# A nanobody on a small enzyme domain: reading the interface swap by swap

## The surface under the nanobody

The target is a stretch of an AMP-binding enzyme from Bacillus, possibly one domain of it. Enzymes of this family use ATP to activate carboxylic acids. The binder is a nanobody, a single antibody domain that reaches its target mainly through three loops, CDR1, CDR2 and CDR3. Structures and binding outcomes alike are computed here, never measured, and whether any of these designs really binds is unknown.

Target sequence: VKIRGFRIELGEIESRLEMHEDINETIVTVREDEESRPYICAYITANREISLDELKGFLGEKLPDYMIPAYFVKMDKLPLTKNGKVDRKALPEPDRSAGTEAQ

Starting nanobody: QVQLVESGGGLVQAGDSLRLSCAASGRTESLGIMGWFRQAPGKERERVASISVSSGSTDYADSVKGRFTISRDNAKRTLYLQMNTLKPEDTAVYYCAALDRNYDDYWGQGTQVTVSS

Co-folded model of the target and the binder:
């Protein structure tokens, strides 16, 4: 994905998250806020509640800081199209109030 | 905010080397990634190389791999592009650019590199 001309590999974020023993599925996307500014949002399914601090710390061990998602959305199940692929249009908007303190 | 100033461009012959510099000033502590872009006449601006401020990880366009090297001097807040084995196709205006952690971008004014055959 390109953000302001820079290439950002969302797949690297997904791959790192999937190495976490308690995370089952991930999808990472770029969204825009009300002012059209881009941010990275990660959607995960997991076996337990995982804190924001744990998620960011886990990613930060291997990823540069500009690749750390601003928001994480925990879901019971990722939405799928009838072809079995993740339905990106069905992904909910994150609760951006929860992520404000993490920046 | 952040100011970026490129230097080191010029006219060289094919096969020559050239080193570009980019001095960063202002509130540079929030920058996450820096890079070099280029725009040839009649073409869209393209990414040449990028480097992560925190990790030092680099990425290169296929057209410059093995010939160009991006590097950064943290103490001097200076970004470099070493360009070896230059080709006429490398002729362009080269821009220094940076992206902060909020994904706001910053750009230099550009420096001309001309490679004659």
């Amino acid at each position: 994905v390109k953000i302001r001309g820079f290439r950002i590999e969302l797949g690297e974020i997904e791959s790192r998250l999937e190495m976490h023993e308690d995370i089952n599925e991930t999808i990472v996307t770029v969204r825009e806020d009300e002012e059209s500014r881009p941010y990275i949002c990660a959607y995960i399914t997991a076996n337990r509640e995982i804190s924001l601090d744990e998620l960011k710390g886990f990613l930060g061990e291997k990823l540069p800081d500009y690749m750390i998602p601003a928001y994480f959305v925990k879901m019971d199940k990722l939405p799928l199209t009838k072809n079995g692929k993740v339905d990106r249009k069905a992904l909910p908007e994150p609760d951006r109030s929860a992520g404000t303190e993490a920046q | 905010q952040v100011q970026l100033v490129e230097s080191g461009g010029g006219l060289v012959q094919a096969g020559d080397s050239l080193r570009l510099s980019c001095a960063a000033s202002g509130r540079t502590e929030s920058l996450g990634i820096m890079g070099w872009f280029r725009q040839a006449p009649g073409k869209e601006r393209e990414r040449v190389a990028s480097i992560s401020v925190s990790s030092g990880s680099t990425d290169y366009a296929d057209s410059v791999k093995g010939r160009f090297t991006i590097s950064r001097d943290n103490a001097k807040r200076t970004l470099y592009l070493q360009m070896n084995t230059l080709k006429p196709e490398d002729t362009a205006v080269y821009y220094c650019a940076a992206l902060d952690r909020n994904y706001d971008d910053y750009w230099g004014q550009g420096t001309q590199v001309t490679v004659s055959s």

Residues are numbered sequentially along each chain as shown. The covered surface has three parts. One is a greasy patch on the target's strands, made of I3, F6, I8, P38, Y39 and I40. Beside it lies R4, with R37 nearby, both positively charged. The third is the segment from G60 to Y66, where a helix gives way to a short loop at L63 and P64 before another helix begins with the acidic D65.

In the starting model, the binder's CDR3 residue Y103 lies on the greasy patch, its L99 covers R4 and F6, and its I33 and F37 also reach F6. CDR2 sits over P64. Each round below changes one or two binder residues in the best design so far, called the template.

## CDR2 over the G60 to P64 segment

The first round makes the swap S55->K in CDR2. The result is a better predicted binder, and it becomes the template. S55 only grazes the target's P64. K55 hydrogen-bonds to the backbone of G60 and packs against L63 and P64, while the neighboring S52 gains contact with Y66. A likely reason is reach: lysine is long enough to cover the loop and still offer a polar end to the backbone.

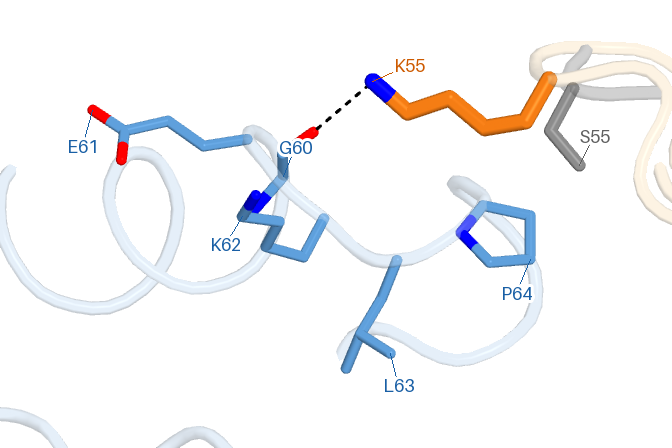
S55->K in CDR2, with the old side chain in gray, the new one in orange and target residues G60, E61, K62, L63 and P64 in blue. Throughout, dashed lines are the polar contacts of just the one model drawn; a bond that most other predictions lack is treated as absent in the text.

## CDR3 and CDR1 around R4, F6 and D65

The next round swaps D104->P in CDR3, and the variant is a far poorer predicted binder. The template stays. D104 has no steady contact with the target, and the model of the variant offers no placement worth trusting, so contacts cannot explain the drop. Proline restricts the backbone, which may disturb the loop.

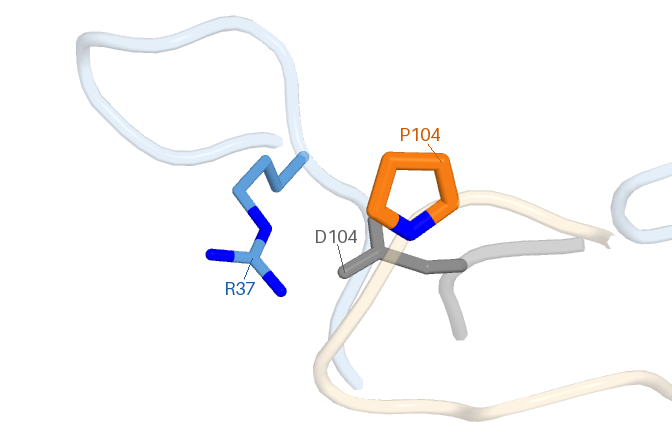
D104->P laid onto the earlier design's pose, with target residue R37.

L99->V follows, also in CDR3. It is a far poorer predicted binder, so L99 stays. In the template L99 packs against the target's R4 and F6; for V99 no reliable pose emerges. Valine is just as greasy but shorter, so it may fill the space beside F6 less well.

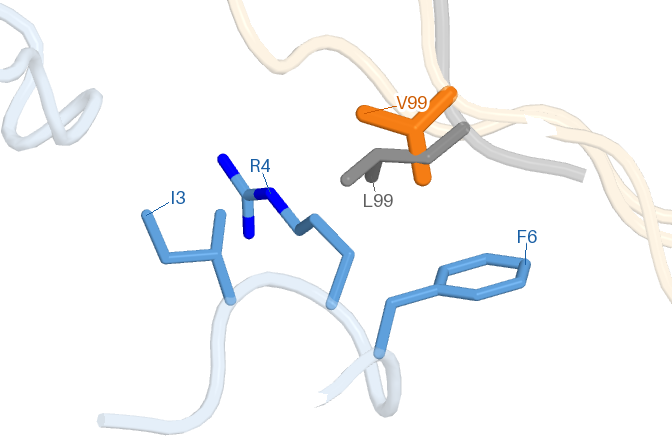
L99->V in CDR3, with target residues I3, R4 and F6.

Now two swaps come together: G32->W in CDR1 and D104->Q in CDR3. The pair makes a far poorer predicted binder and is dropped. G32 makes only slight contact with D65 and Y66, and D104 has no lasting contact. The variant's pose is too uncertain to read. Tryptophan is very bulky for a spot held by glycine, but this round cannot say which swap does the harm.

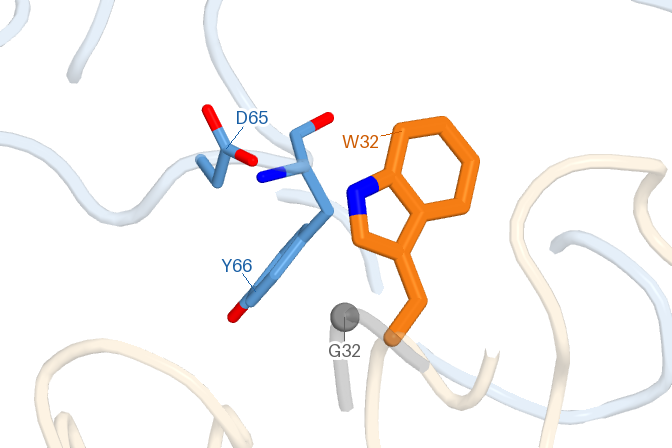
G32->W in CDR1, with target residues D65 and Y66.

R101->F, in CDR3, gives a poorer predicted binder, a plain loss but not among the largest. The template is kept. R101 packs against D65 and forms a salt bridge with it. F101 still packs there, but the salt bridge is gone. A bulky, nonpolar ring is probably a poor partner for an acidic residue.

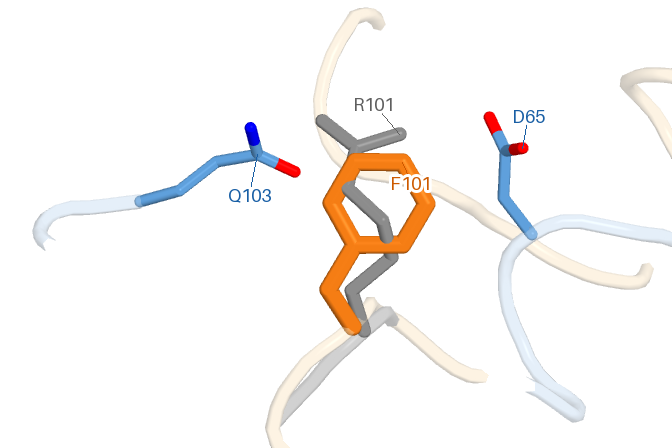
R101->F in CDR3, with target residues D65 and Q103.

## CDR2 beside P64 and D65, and G35 beneath F6

This round joins S52->N in CDR2 to Y103->H in CDR3. The double variant is a far poorer predicted binder, and neither swap is carried forward. In the template, S52 packs against P64 and Y66. Y103 packs against I3, I8, P38 and I40, its backbone hydrogen-bonds to R4, and its side chain hydrogen-bonds to the backbone of Y66. No dependable pose exists for the variant. Histidine is smaller and more polar than tyrosine, which may suit a greasy patch less, but the two effects are not separated here.

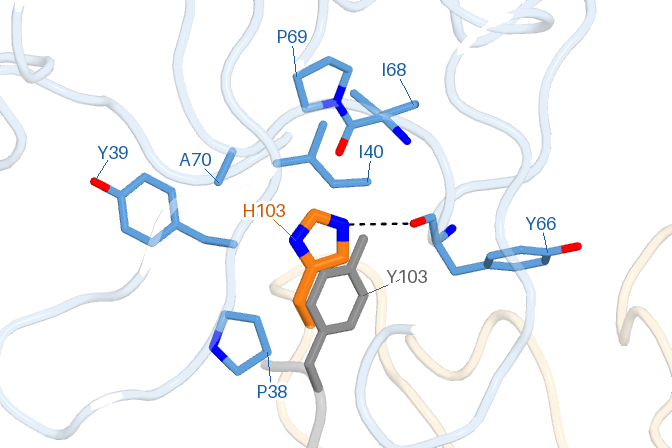
Y103->H in CDR3, with target residues P38, Y39, I40, Y66, I68, P69 and A70.

S54->A in CDR2 removes little more than a hydroxyl group, yet it yields a far poorer predicted binder. The template keeps S54, which packs against D65 and hydrogen-bonds to that residue's backbone. A54 holds no steady contact, and S52 loses its packing on Y66 as well. The lost hydroxyl, and with it the hydrogen bond, is the likeliest cause.

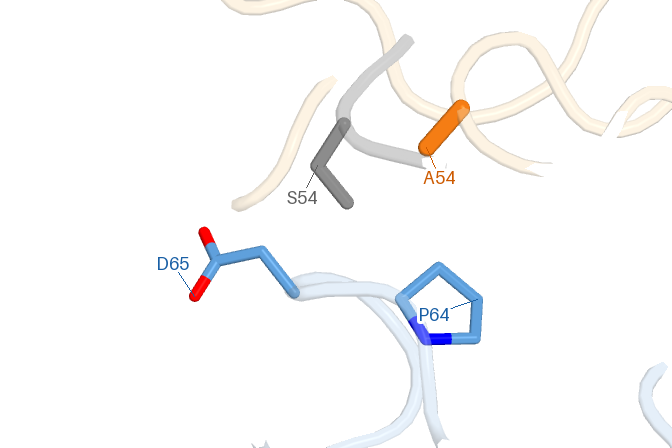
S54->A in CDR2, with target residues P64 and D65.

G35->S is the next swap, at the end of CDR1. It too is a far poorer predicted binder and is set aside. G35 lightly brushes F6, and the model does not settle on a pose for S35. Since glycine has no side chain, even a small addition may crowd this spot.

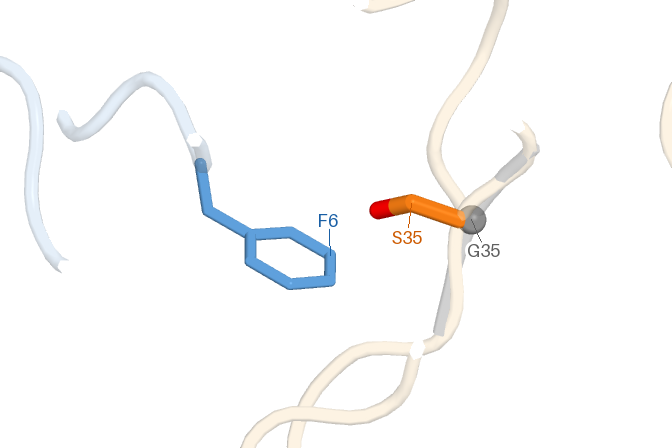
G35->S laid onto the earlier design's pose, with target residue F6.

S52->N now appears alone, without the change at Y103. It is a far poorer predicted binder, and S52 remains. This swap is therefore harmful by itself in the predictions, while the effect of Y103->H stays open. S52 packs against P64 and Y66; N52 comes with no trustworthy pose. Asparagine is larger and more polar, so it may fit poorly between a proline and a tyrosine.

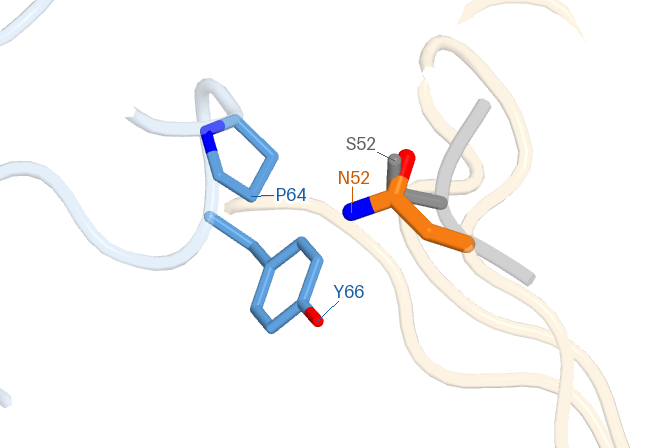
S52->N in CDR2, with target residues P64 and Y66.

Another pair follows: G35->M in CDR1 and S54->D in CDR2. Together they make a far poorer predicted binder, and the template is unchanged. G35 has only its light touch on F6, while S54 has its packing and hydrogen bond at D65. The variant has no pose to rely on. A long side chain at 35 and a negative charge beside D65 are both plausible problems, but the round does not tell them apart.

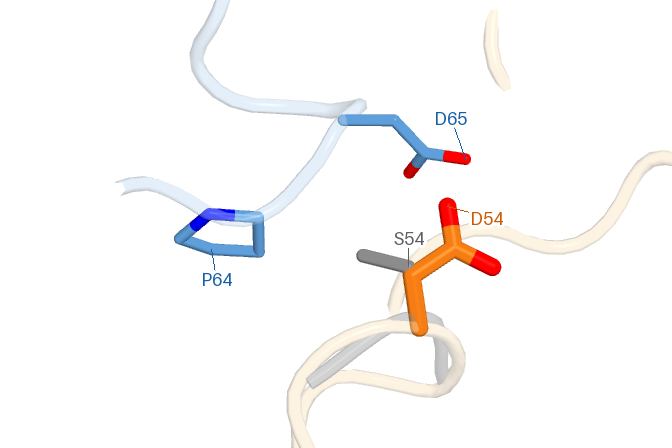
S54->D laid onto the earlier design's pose, with target residues P64 and D65.

## The CDR3 loop from its base to its tip

At the base of CDR3, A97->I produces a far poorer predicted binder, so A97 stays. A97 packs against F6, and I97 gives no pose firm enough to compare. Isoleucine matches the greasy surroundings but is much larger than alanine, so lack of room is the probable objection.

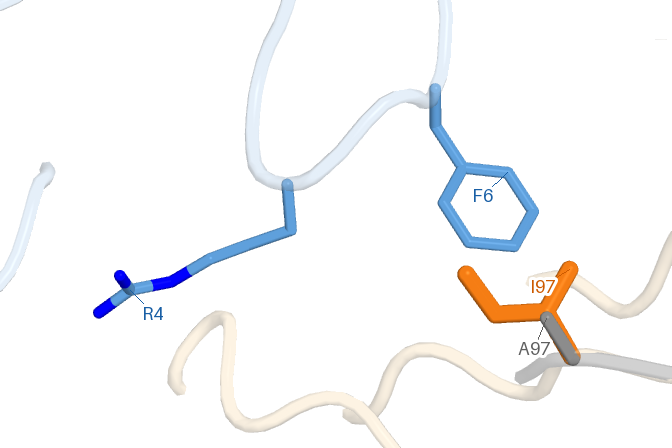
A97->I laid onto the earlier design's pose, with target residues R4 and F6.

R101->N returns to the residue facing D65. The outcome is about level with the template, which is kept. R101 packs against D65 and forms a salt bridge with it, whereas N101 only skims D65 and Y66. Losing the salt bridge therefore costs little in the predictions. Set beside the poorer R101->F, this suggests that a polar side chain is tolerated near D65 where a large ring is not.

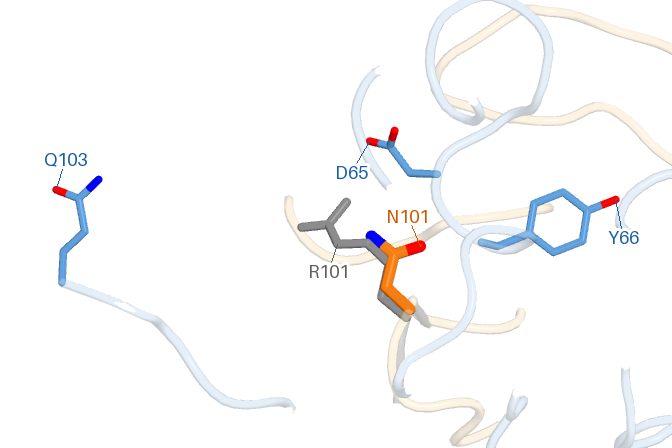
R101->N in CDR3, with target residues D65, Y66 and Q103.

Next door, N102->L is again no better and no poorer as a predicted binder, and it is not carried forward. N102 has no steady contact with the target, and L102 adds only a glancing one with P38. So slight a contact fits an unchanged outcome.

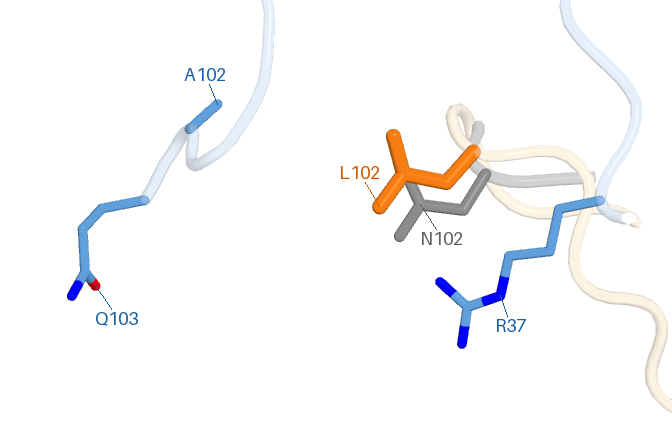
N102->L in CDR3, with target residues R37, A102 and Q103.

## F6 and the greasy strands

S50->D, in CDR2, is a better predicted binder and becomes the new template, joining K55. S50 has no steady contact in the previous template, while D50 packs against F6. Aspartate is larger than serine, which may help it reach the ring. Its charge has no obvious partner among the target contacts, so they explain the gain only in part.

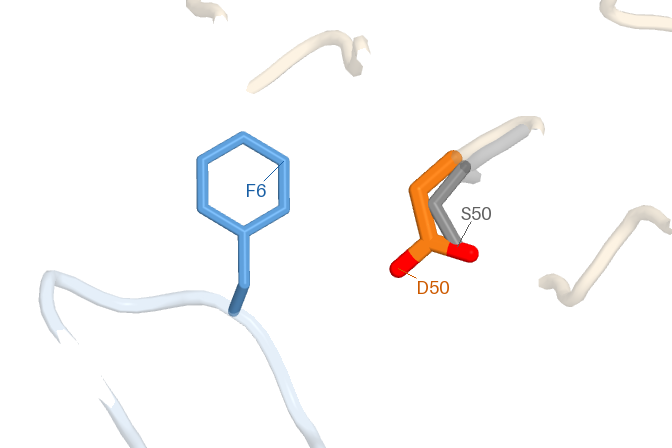
S50->D in CDR2, with target residue F6.

The following round combines D100->S and Y103->F in CDR3. The double variant is a better predicted binder, and both swaps enter the template. Position 100 has no steady contact before or after. F103 keeps the packing on I3, I8, P38, Y39 and I40, but gives up contact with Y66 and the hydrogen bonds to R4 and Y66. Meanwhile R101 gains packing on Y66. Phenylalanine, lacking tyrosine's hydroxyl, may suit the greasy patch better, but the gain belongs to the pair, as neither swap is tested alone.

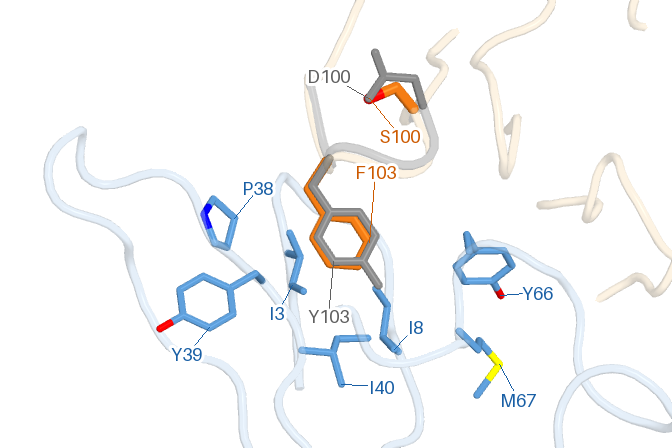
Y103->F/D100->S in CDR3, with target residues I3, I8, P38, Y39, I40, Y66 and M67.

F103->A keeps this position greasy but removes the ring. It is a far poorer predicted binder, and F103 stays. F103 packs across I3, I8, P38, Y39 and I40; A103 has no pose that can be trusted. Alanine is probably too small to cover that patch.

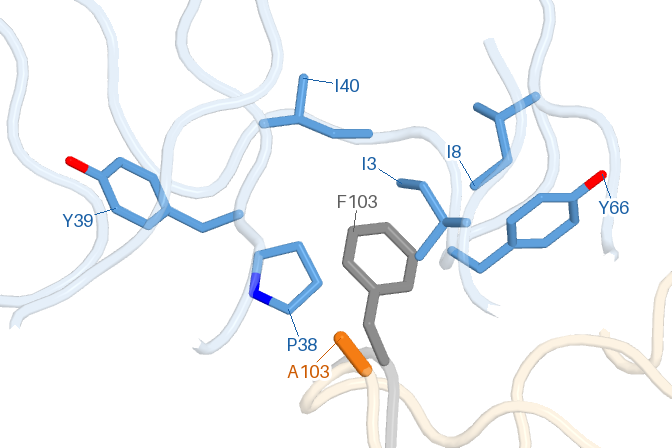
F103->A laid onto the earlier design's pose, with target residues I3, I8, P38, Y39, I40 and Y66.

## The two flanks: P64 and R4

K55->N in CDR2 is paired with D105->M in CDR3. The result is a far poorer predicted binder, and the template holds. K55 hydrogen-bonds to the backbone of G60 and packs on L63 and P64, but N55 keeps only P64. D105 packs on R4; M105 does so too and adds F6. S52 and R101 both lose their packing on Y66. The shorter reach of asparagine fits the losses near G60, and methionine removes a negative charge beside R4, but the shares of the two are unknown.

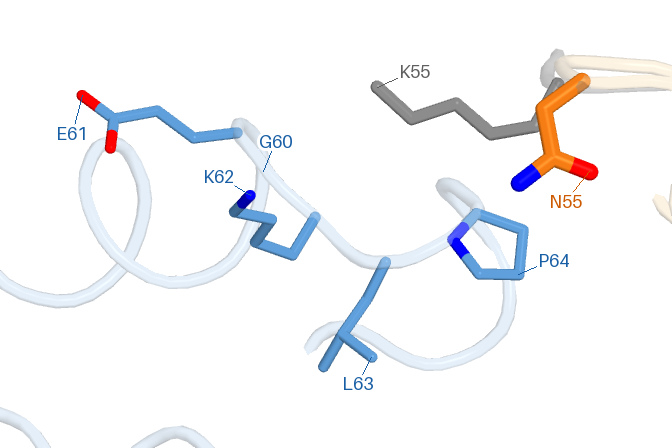
K55->N in CDR2, with target residues G60, E61, K62, L63 and P64.

L99->Y revisits the residue over R4 and F6. It is a far poorer predicted binder, and L99 is retained. L99 packs on both target residues, while Y99 yields no convincing pose. With the shorter valine also far poorer, the site seems to favor a side chain of about leucine's size.

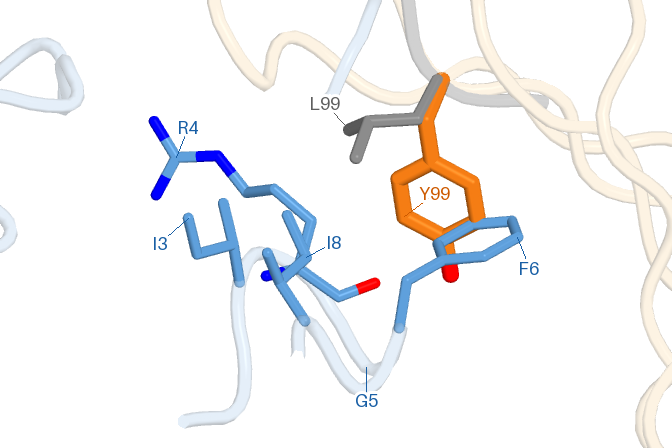
L99->Y laid onto the earlier design's pose, with target residues I3, R4, G5, F6 and I8.

## The finished complex

The overall best is the template carrying S50->D, S55->K, D100->S and Y103->F. It is a far better predicted binder than the starting design, though its modelled interface earns only moderate confidence. That model also shows D104 in a salt bridge with R37, alongside the R101 salt bridge to D65.

Final nanobody: QVQLVESGGGLVQAGDSLRLSCAASGRTESLGIMGWFRQAPGKERERVADISVSKGSTDYADSVKGRFTISRDNAKRTLYLQMNTLKPEDTAVYYCAALSRNFDDYWGQGTQVTVSS

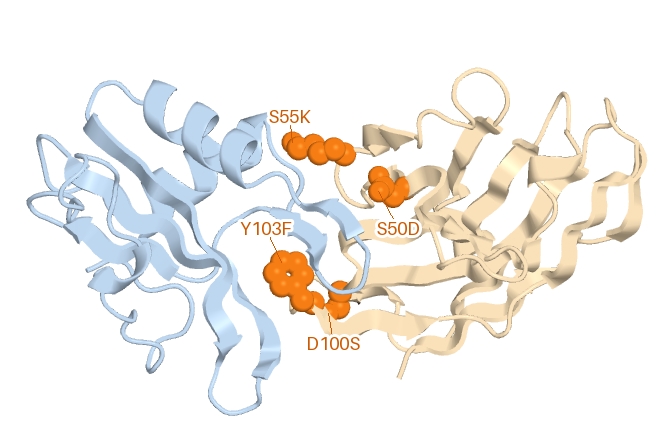
The whole final complex, with the target in pale blue, the binder in pale orange and the side chains that differ from the start as orange spheres.

## What this target wants from a binder

The predictions favor a large aromatic side chain at binder position 103, lying on I3, I8, P38, Y39 and I40. Phenylalanine is in the best design, though its advantage over tyrosine is not separated from D100->S. Alanine there is best avoided, and histidine remains unresolved.

Around F6, fit matters as much as greasiness. Position 99 favors leucine over valine or tyrosine, position 97 favors alanine over isoleucine, and position 35 favors glycine over serine. Aspartate at 50 is favored over serine, for reasons only partly clear. I33 and F37 also pack on F6, but no swap tests them.

Along the segment from G60 to Y66, CDR2 does best with small serines at 52 and 54 and a long lysine at 55. The hydroxyl of S54 looks important, and asparagine at 52 is to be avoided. Asparagine at 55 is suspect, though tested only alongside D105->M. Near D65, position 101 accepts arginine or asparagine but not phenylalanine.

Beside R4 and R37, the best design keeps acids at 105 and 104. Proline at 104 is unfavorable; the other swaps at these two positions came in pairs, so the value of each acid is still a reasonable guess. The broad lesson is to cover the greasy patch with a ring, respect the tight spots around F6, and use polar side chains where the target offers backbone or charge.